The surface that the nanobody covered on its target, a T9SS type A sorting domain-containing protein from Candidatus Poseidoniales, was made of strands and adjoining loops. It combined a patch of aliphatic and aromatic side chains with a border of charged ones. All structures were models, and every effect on binding was predicted from them rather than measured.

Target sequence: MQNTNYLNILENEDHTPSEYSLLPAYPNPFNGLVNIPFAVPYQTNSKIIIFNVIGQKVNEISIEHFGTGKHTINWNGENELGHDVGSGIYFAQLDIEGARDFQKLVYLK

Starting nanobody: QVQLQESGGGLVQAGGSLTLSCAVSGLTFSNSFIGWFRQAPGKEREFVAAIDLRDGGTYYTDSVKGRFTISRDNAKNTVFLQMNSLKPEDTAVYYCAAIPLFSRGERPPGGLYVYWGQGTQVTVSS

The two are predicted to dock like this:
Amino acid sequence: MQNTNYLNILENEDHTPSEYSLLPAYPNPFNGLVNIPFAVPYQTNSKIIIFNVIGQKVNEISIEHFGTGKHTINWNGENELGHDVGSGIYFAQLDIEGARDFQKLVYLK
Amino acid sequence: QVQLQESGGGLVQAGGSLTLSCAVSGLTFSNSFIGWFRQAPGKEREFVAAIDLRDGGTYYTDSVKGRFTISRDNAKNTVFLQMNSLKPEDTAVYYCAAIPLFSRGERPPGGLYVYWGQGTQVTVSS
Repeated sequence: MQNTNYLNILENEDHTPSEYSLLPAYPNPFNGLVNIPFAVPYQTNSKIIIFNVIGQKVNEISIEHFGTGKHTINWNGENELGHDVGSGIYFAQLDIEGARDFQKLVYLK
Repeated sequence: QVQLQESGGGLVQAGGSLTLSCAVSGLTFSNSFIGWFRQAPGKEREFVAAIDLRDGGTYYTDSVKGRFTISRDNAKNTVFLQMNSLKPEDTAVYYCAAIPLFSRGERPPGGLYVYWGQGTQVTVSS
């Protein structure tokens, strides 16, 4: 006897992403730490690159170890050498084969 | 085929004004971040001003605050840079550039500012 009522329970709240995306960063503006949420449809080589407003890379964060789902990383306003990059406008770019997505970050120390 | 075309450059005396235009085609204009950059001979390109066309936010480098104003006309897919109180140190080739903030399912060529115009010369004489 198959449990057909089980299907109503299994119509699940699993919000499996269908594509890679960046979600709105928070807090934004930020003064110390910004959270950068993102969606992963499947695990692959991927990273989030932080750019300043003139297009120079200031940091990057590998996200290749995240599996399917929604996740969050953070950034503390520092470059790859651990030095504060200063107040200003920055962009988080999701960098993966076949897709790009961006979020503007407003850093107000 | 994205195109950015600058216009409005020229020769002006110190204290004068110019308005630069950046006409944008081939992008979703309202989902773009448009920047103005300038480069004097023998110098590195520097940021001047930008507008986020999604929310209307504007940004300026310190040396142009209060003198330059960035604006847009959505019907013409055009961004403007109103330059007042011009100084000889404002002399440069001015470029507009775009970050396409809507890029899902597409892999644009490198970097943050993917698309650039050809530039327009601004010369400020003393």

Numbering runs sequentially along each chain, not by an antibody scheme, and residues belong to the binder unless assigned to the target. At the start, F33, I99 and L112 gathered around target F91, while framework residues F37 and F47 covered target I54. CDR2 met target K104, and CDR3 reached across to target R100 and D101.

The first trial combined D52→R in CDR2 with Y113→F in CDR3 and gave a large predicted loss. D52 had formed a salt bridge with target K104, and Y113 had hydrogen-bonded to the backbone of target V53. The variant could not be placed reliably. Arginine would set one positive charge against another, and phenylalanine lacks the hydroxyl, so either could have contributed.

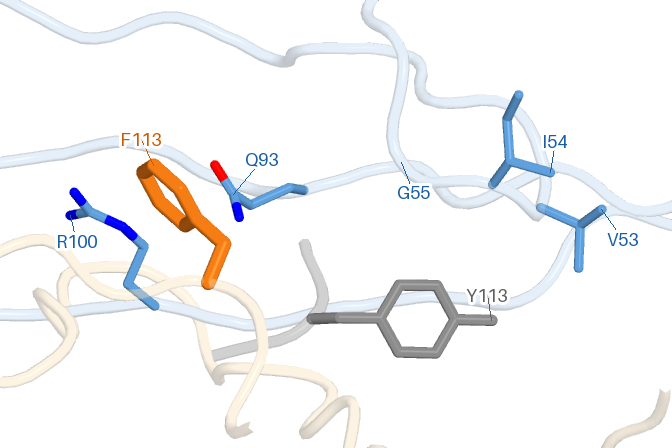
Y113→F near target V53, I54 and G55, with the old side chain gray, the new one orange and target residues blue. Throughout, dashed lines are the polar contacts of just the one model drawn; the text counts only contacts that most of the models share.

Y59→W in CDR2, paired with Y113→K, made a poorer predicted binder. Tryptophan lay against target I89, K104 and V106 but gave up the tyrosine's hydrogen bond to the lysine. K113 found no lasting partner, and I99 lost contact with target F102. The broader ring apparently did not make up for these losses.

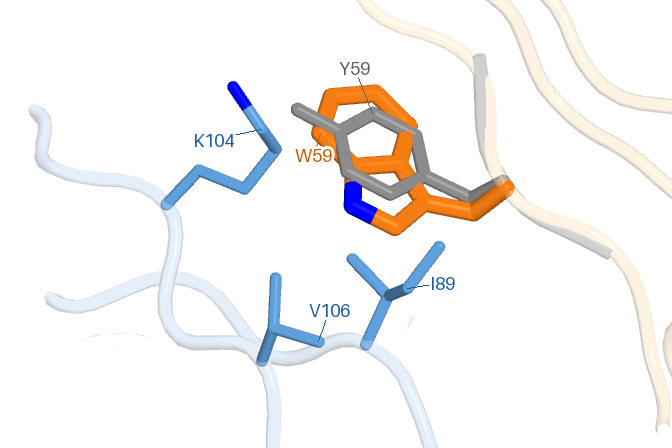
Y59→W beside target I89, K104 and V106.

Next, F33→A in CDR1 and R107→W in CDR3 were expected to reduce affinity sharply. F33 had rested on target V53 and F91, and R107 had formed a salt bridge with target D95. No dependable model of the complex emerged, and the loss of the ring could not be separated from the loss of the charge.

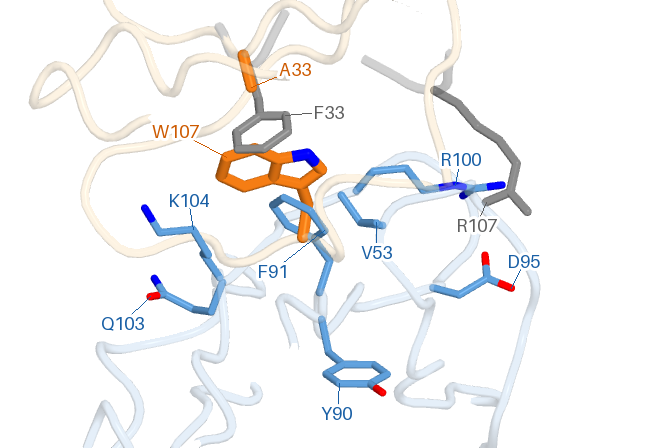
F33→A and R107→W with target V53, F91, D95 and R100.

The conservative CDR3 pair R104→K and Y113→F gave a predicted loss. Lysine kept the charge but lay by target E19 and S21, without the arginine's salt bridge to target D101. F113 no longer held target V53 or I54. Chemically similar side chains had not preserved the original contacts.

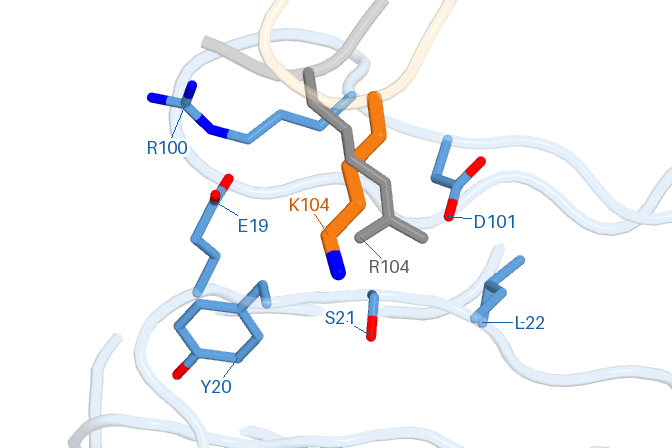
R104→K near target E19, S21 and D101.

With P100→I and R104→E, both in CDR3, the nanobody became a much poorer predicted binder. P100 had only grazed target F102, though its ring may have constrained the loop, and glutamate would repel target D101, the arginine's former partner. Both explanations were tentative, because the variant's position on the target was uncertain.

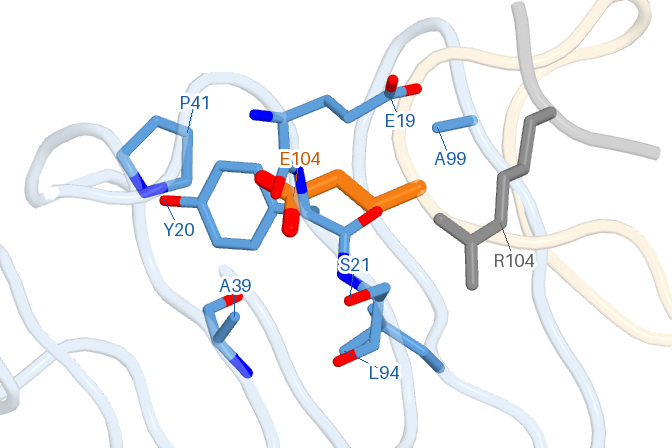
R104→E near target E19, Y20 and S21.

G111→F, tested alone in CDR3, was expected to reduce affinity. Like the glycine, the phenylalanine merely brushed target Q93, so the contacts did not explain the result. The loop may have needed glycine's backbone freedom.

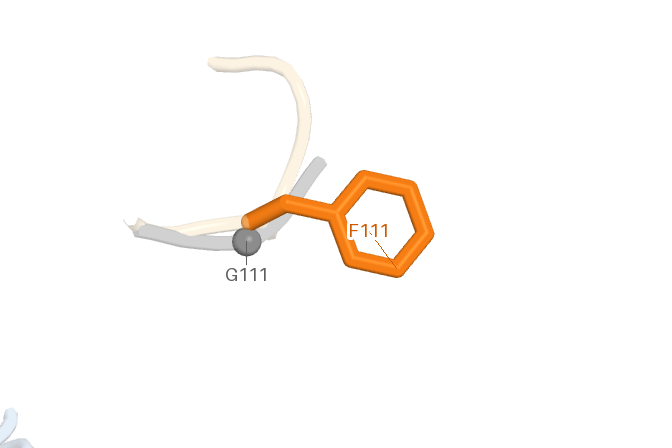
G111→F, with no target residue close enough to be drawn.

A large predicted loss followed the CDR3 mutations E106→M and L112→Q. E106 had been peripheral, whereas L112 had nestled among target F51, G55, F91 and F102. A polar amide would suit that aromatic hollow poorly, making L112→Q the likelier cause, although it was not isolated and no reliable complex was obtained.

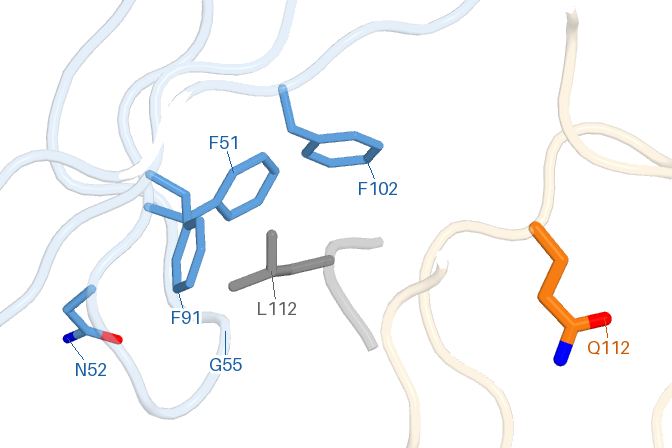
L112→Q among target F51, G55, F91 and F102.

P108→V in CDR3 was expected to enhance affinity. Valine kept the proline's contact with target R100 and added a backbone hydrogen bond with target G98. Nearby, E106 bonded to the backbone of target R100, and R107 to that of target E97. Removing the proline ring frees an amide hydrogen and loosens the chain, which probably let the loop settle along this edge of the target. The variant became the working design.

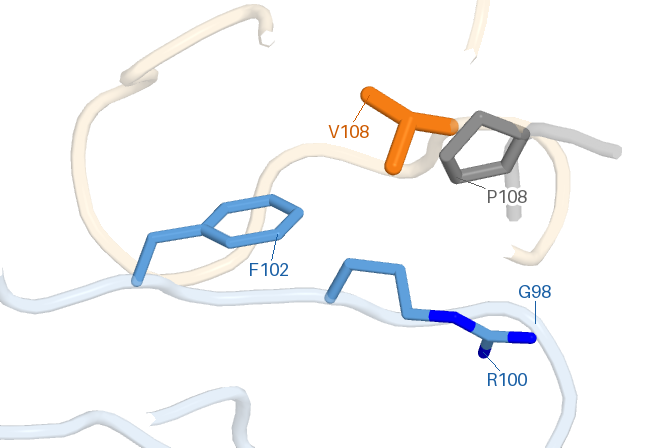
P108→V beside target G98, R100 and F102.

Adding S103→F and R104→V to its CDR3 produced a poorer predicted binder. S103 and R104 had by then only glancing contacts, both with target D101. F103 scarcely reached target R100, V104 had no steady partner, and E106 lost its backbone bond. In this model, the new hydrophobic groups found little surface to cover.

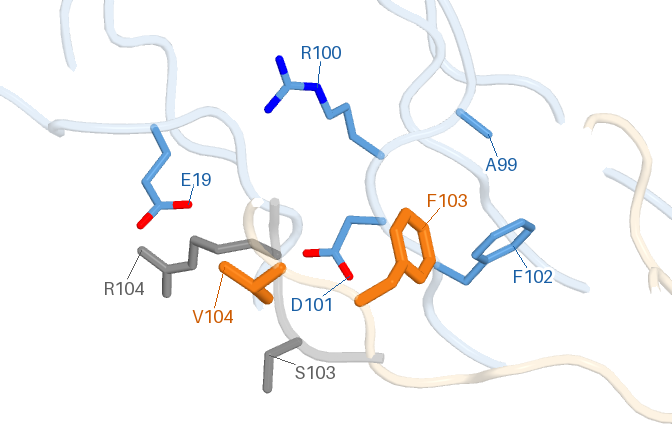
S103→F and R104→V near target A99, R100 and D101.

L112→P with Y113→L was a predicted loss. Proline withdrew from the aromatic hollow, and L113 moved onto target F51 and F102, partly taking over the missing leucine's role. That shift left behind the tyrosine's contacts with target V53, I54 and G55, including its hydrogen bond.

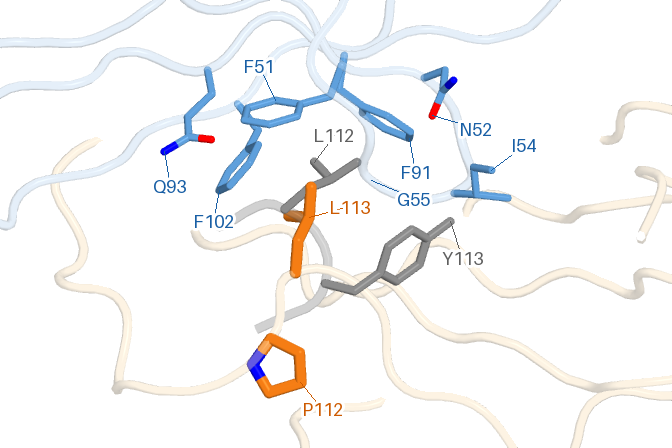
L112→P and Y113→L near target F51, I54, F91 and F102.

The combination of V108→R and Y113→M was expected to lower affinity. Neither new residue engaged the target consistently, and the hydrogen bonds from positions 106, 108 and 113 disappeared. Arginine may have been unwelcome beside the positive target R100, and methionine could not stand in for a hydroxyl.

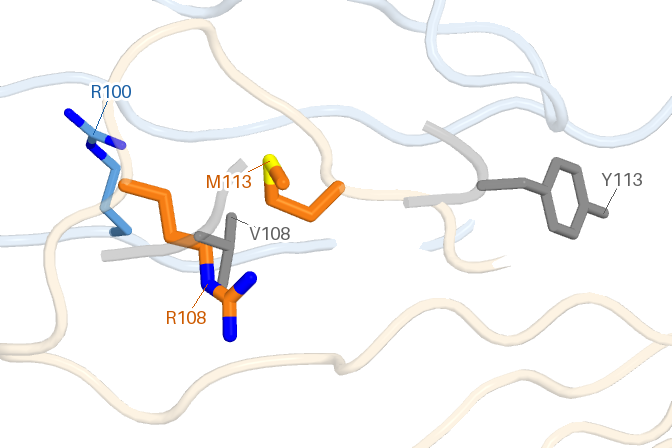
V108→R and Y113→M, shown with target R100.

F102→L in CDR3 left predicted affinity essentially unchanged. Both side chains only skimmed target D101, suggesting that the ring contributed little. P109 gained a backbone hydrogen bond to target R100 as E106 lost its own, and the mutation was not kept.

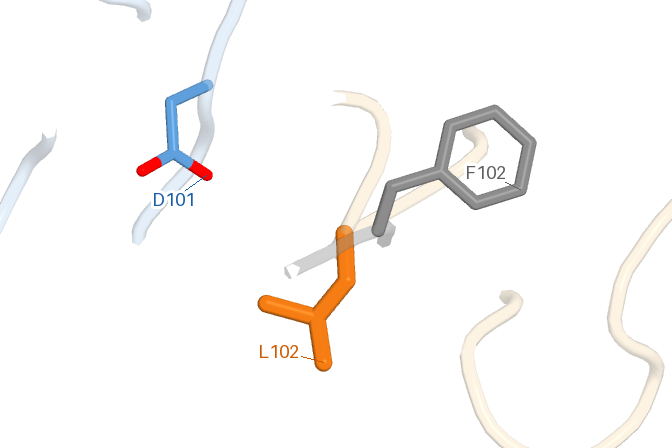
The binder's F102→L beside target D101.

L53→V in CDR2 together with R104→V yielded a better predicted binder. Position 53 made no sustained contact before or after. Where arginine had been loosely engaged, V104 now lay against target R100 and hydrogen-bonded to its backbone. S103 gained a backbone bond to target D101 and P100 met target F102, although the E106 bond was lost. Valine favors an extended backbone, which may have helped, but its different behavior alongside S103→F suggested a dependence on context. Both mutations entered the working design.

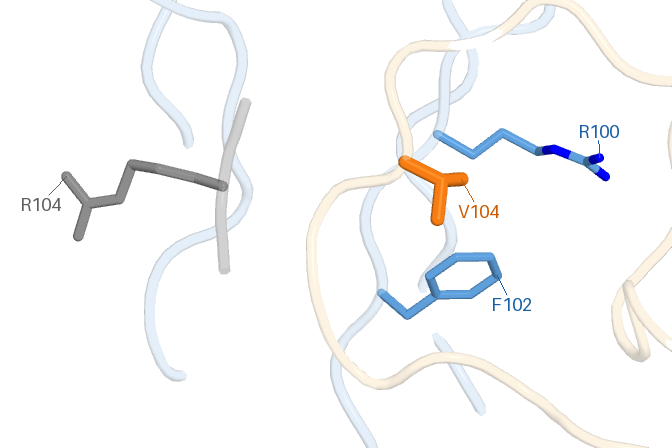
R104→V beside target R100 and F102.

V104→S alone then gave a predicted loss. Serine retained neither the close contact with target R100 nor the backbone bond, and S103 drew away from target D101. Since serine has the same backbone groups, the branched side chain probably helped to hold them in position.

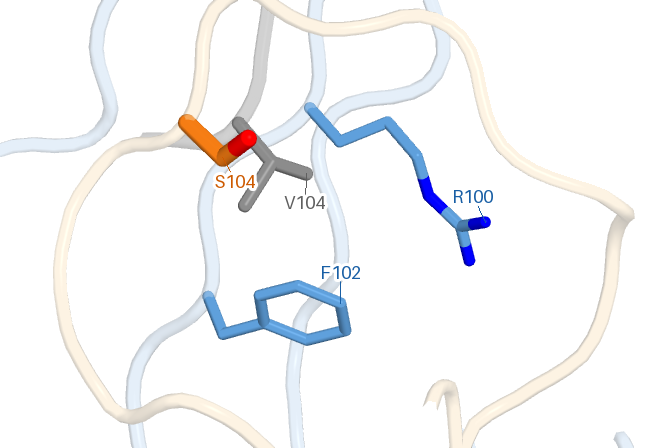
V104→S near target R100 and F102.

S103→F with G105→Y, on either side of V104, brought a predicted gain. F103 kept the backbone bond to target D101 and spread its contacts over target Y20, I96, A99 and R100. Y105 hydrogen-bonded to target E19, where glycine had only grazed target A99. V104 kept its backbone bond but lost its packing against target R100. The phenylalanine, poorly engaged in its earlier trial, perhaps benefited from the neighboring tyrosine or from L53→V. Both new mutations were carried forward, their separate contributions unknown.

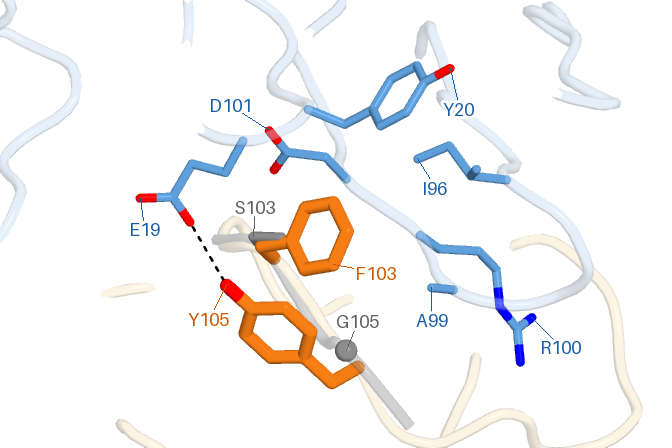
S103→F and G105→Y among target E19, Y20, I96 and D101.

On this working design, L112→P by itself was expected to reduce affinity greatly. The leucine had still occupied the hollow formed by target F51, G55, F91 and F102, and the variant had no trustworthy placement. Proline is shorter and restricts the backbone. Its milder effect earlier might have reflected partial rescue by L113, though the surrounding loop also differed.

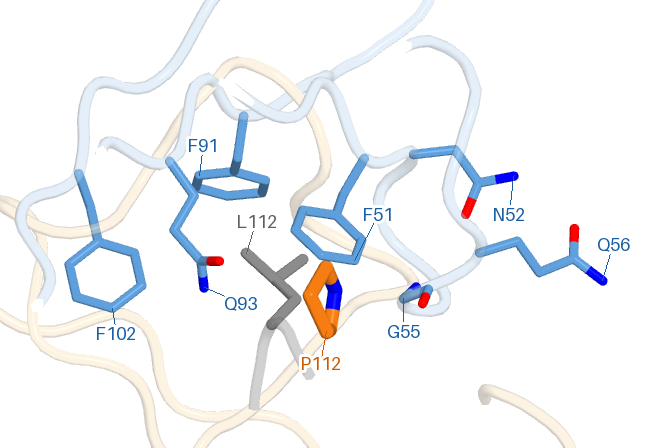
L112→P among target F51, G55, F91 and F102.

F33→L made a far poorer predicted binder. The ring had spanned target V53 and F91, and without it the complex could not be modelled with confidence. Because leucine is also hydrophobic, the position seemed to require the size or flat shape of phenylalanine, consistent with the earlier trial that included F33→A.

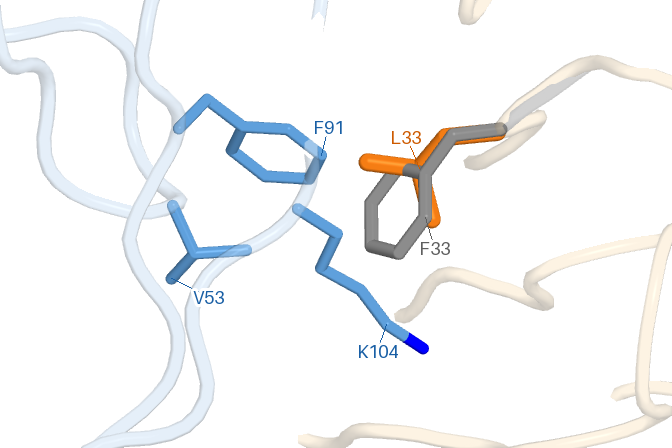
F33→L near target V53, F91 and K104.

The best design overall carried L53→V, S103→F, R104→V, G105→Y and P108→V. It was a far better predicted binder than the starting nanobody, and its interface was modelled with confidence.

Final nanobody: QVQLQESGGGLVQAGGSLTLSCAVSGLTFSNSFIGWFRQAPGKEREFVAAIDVRDGGTYYTDSVKGRFTISRDNAKNTVFLQMNSLKPEDTAVYYCAAIPLFFVYERVPGGLYVYWGQGTQVTVSS

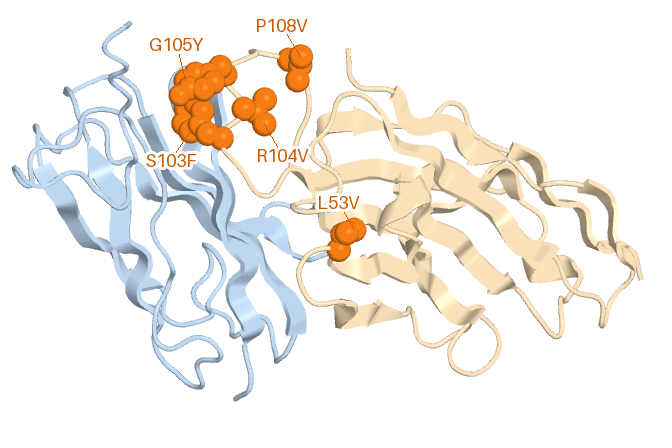
The final complex, with the target pale blue, the binder pale orange and the side chains that differ from the start as orange spheres.

For this target, the predictions favored a well-filled hydrophobic center: phenylalanine at binder position 33 over target V53 and F91, and leucine at 112 among target F51, F91 and F102. Shortening either was costly. F37 and F47 covered target I54, while D52, D55 and Y59 offered negative charges and a hydroxyl to target K104. Tyrosine at 113 appeared worth keeping for its bond to the backbone of target V53, although it was never replaced alone.

Along the target's edge from I96 to D101, the predictions favored backbone hydrogen bonds from CDR3, supported by valines at 104 and 108. In that setting they also favored the pair F103 and Y105, with one ring against target Y20 and I96 and the other reaching target E19. They argued against proline at 108 or 112, serine at 104 and bulk in place of G111, and, less certainly, against polar groups in the aromatic hollow or like charges facing target R100, D101 and K104.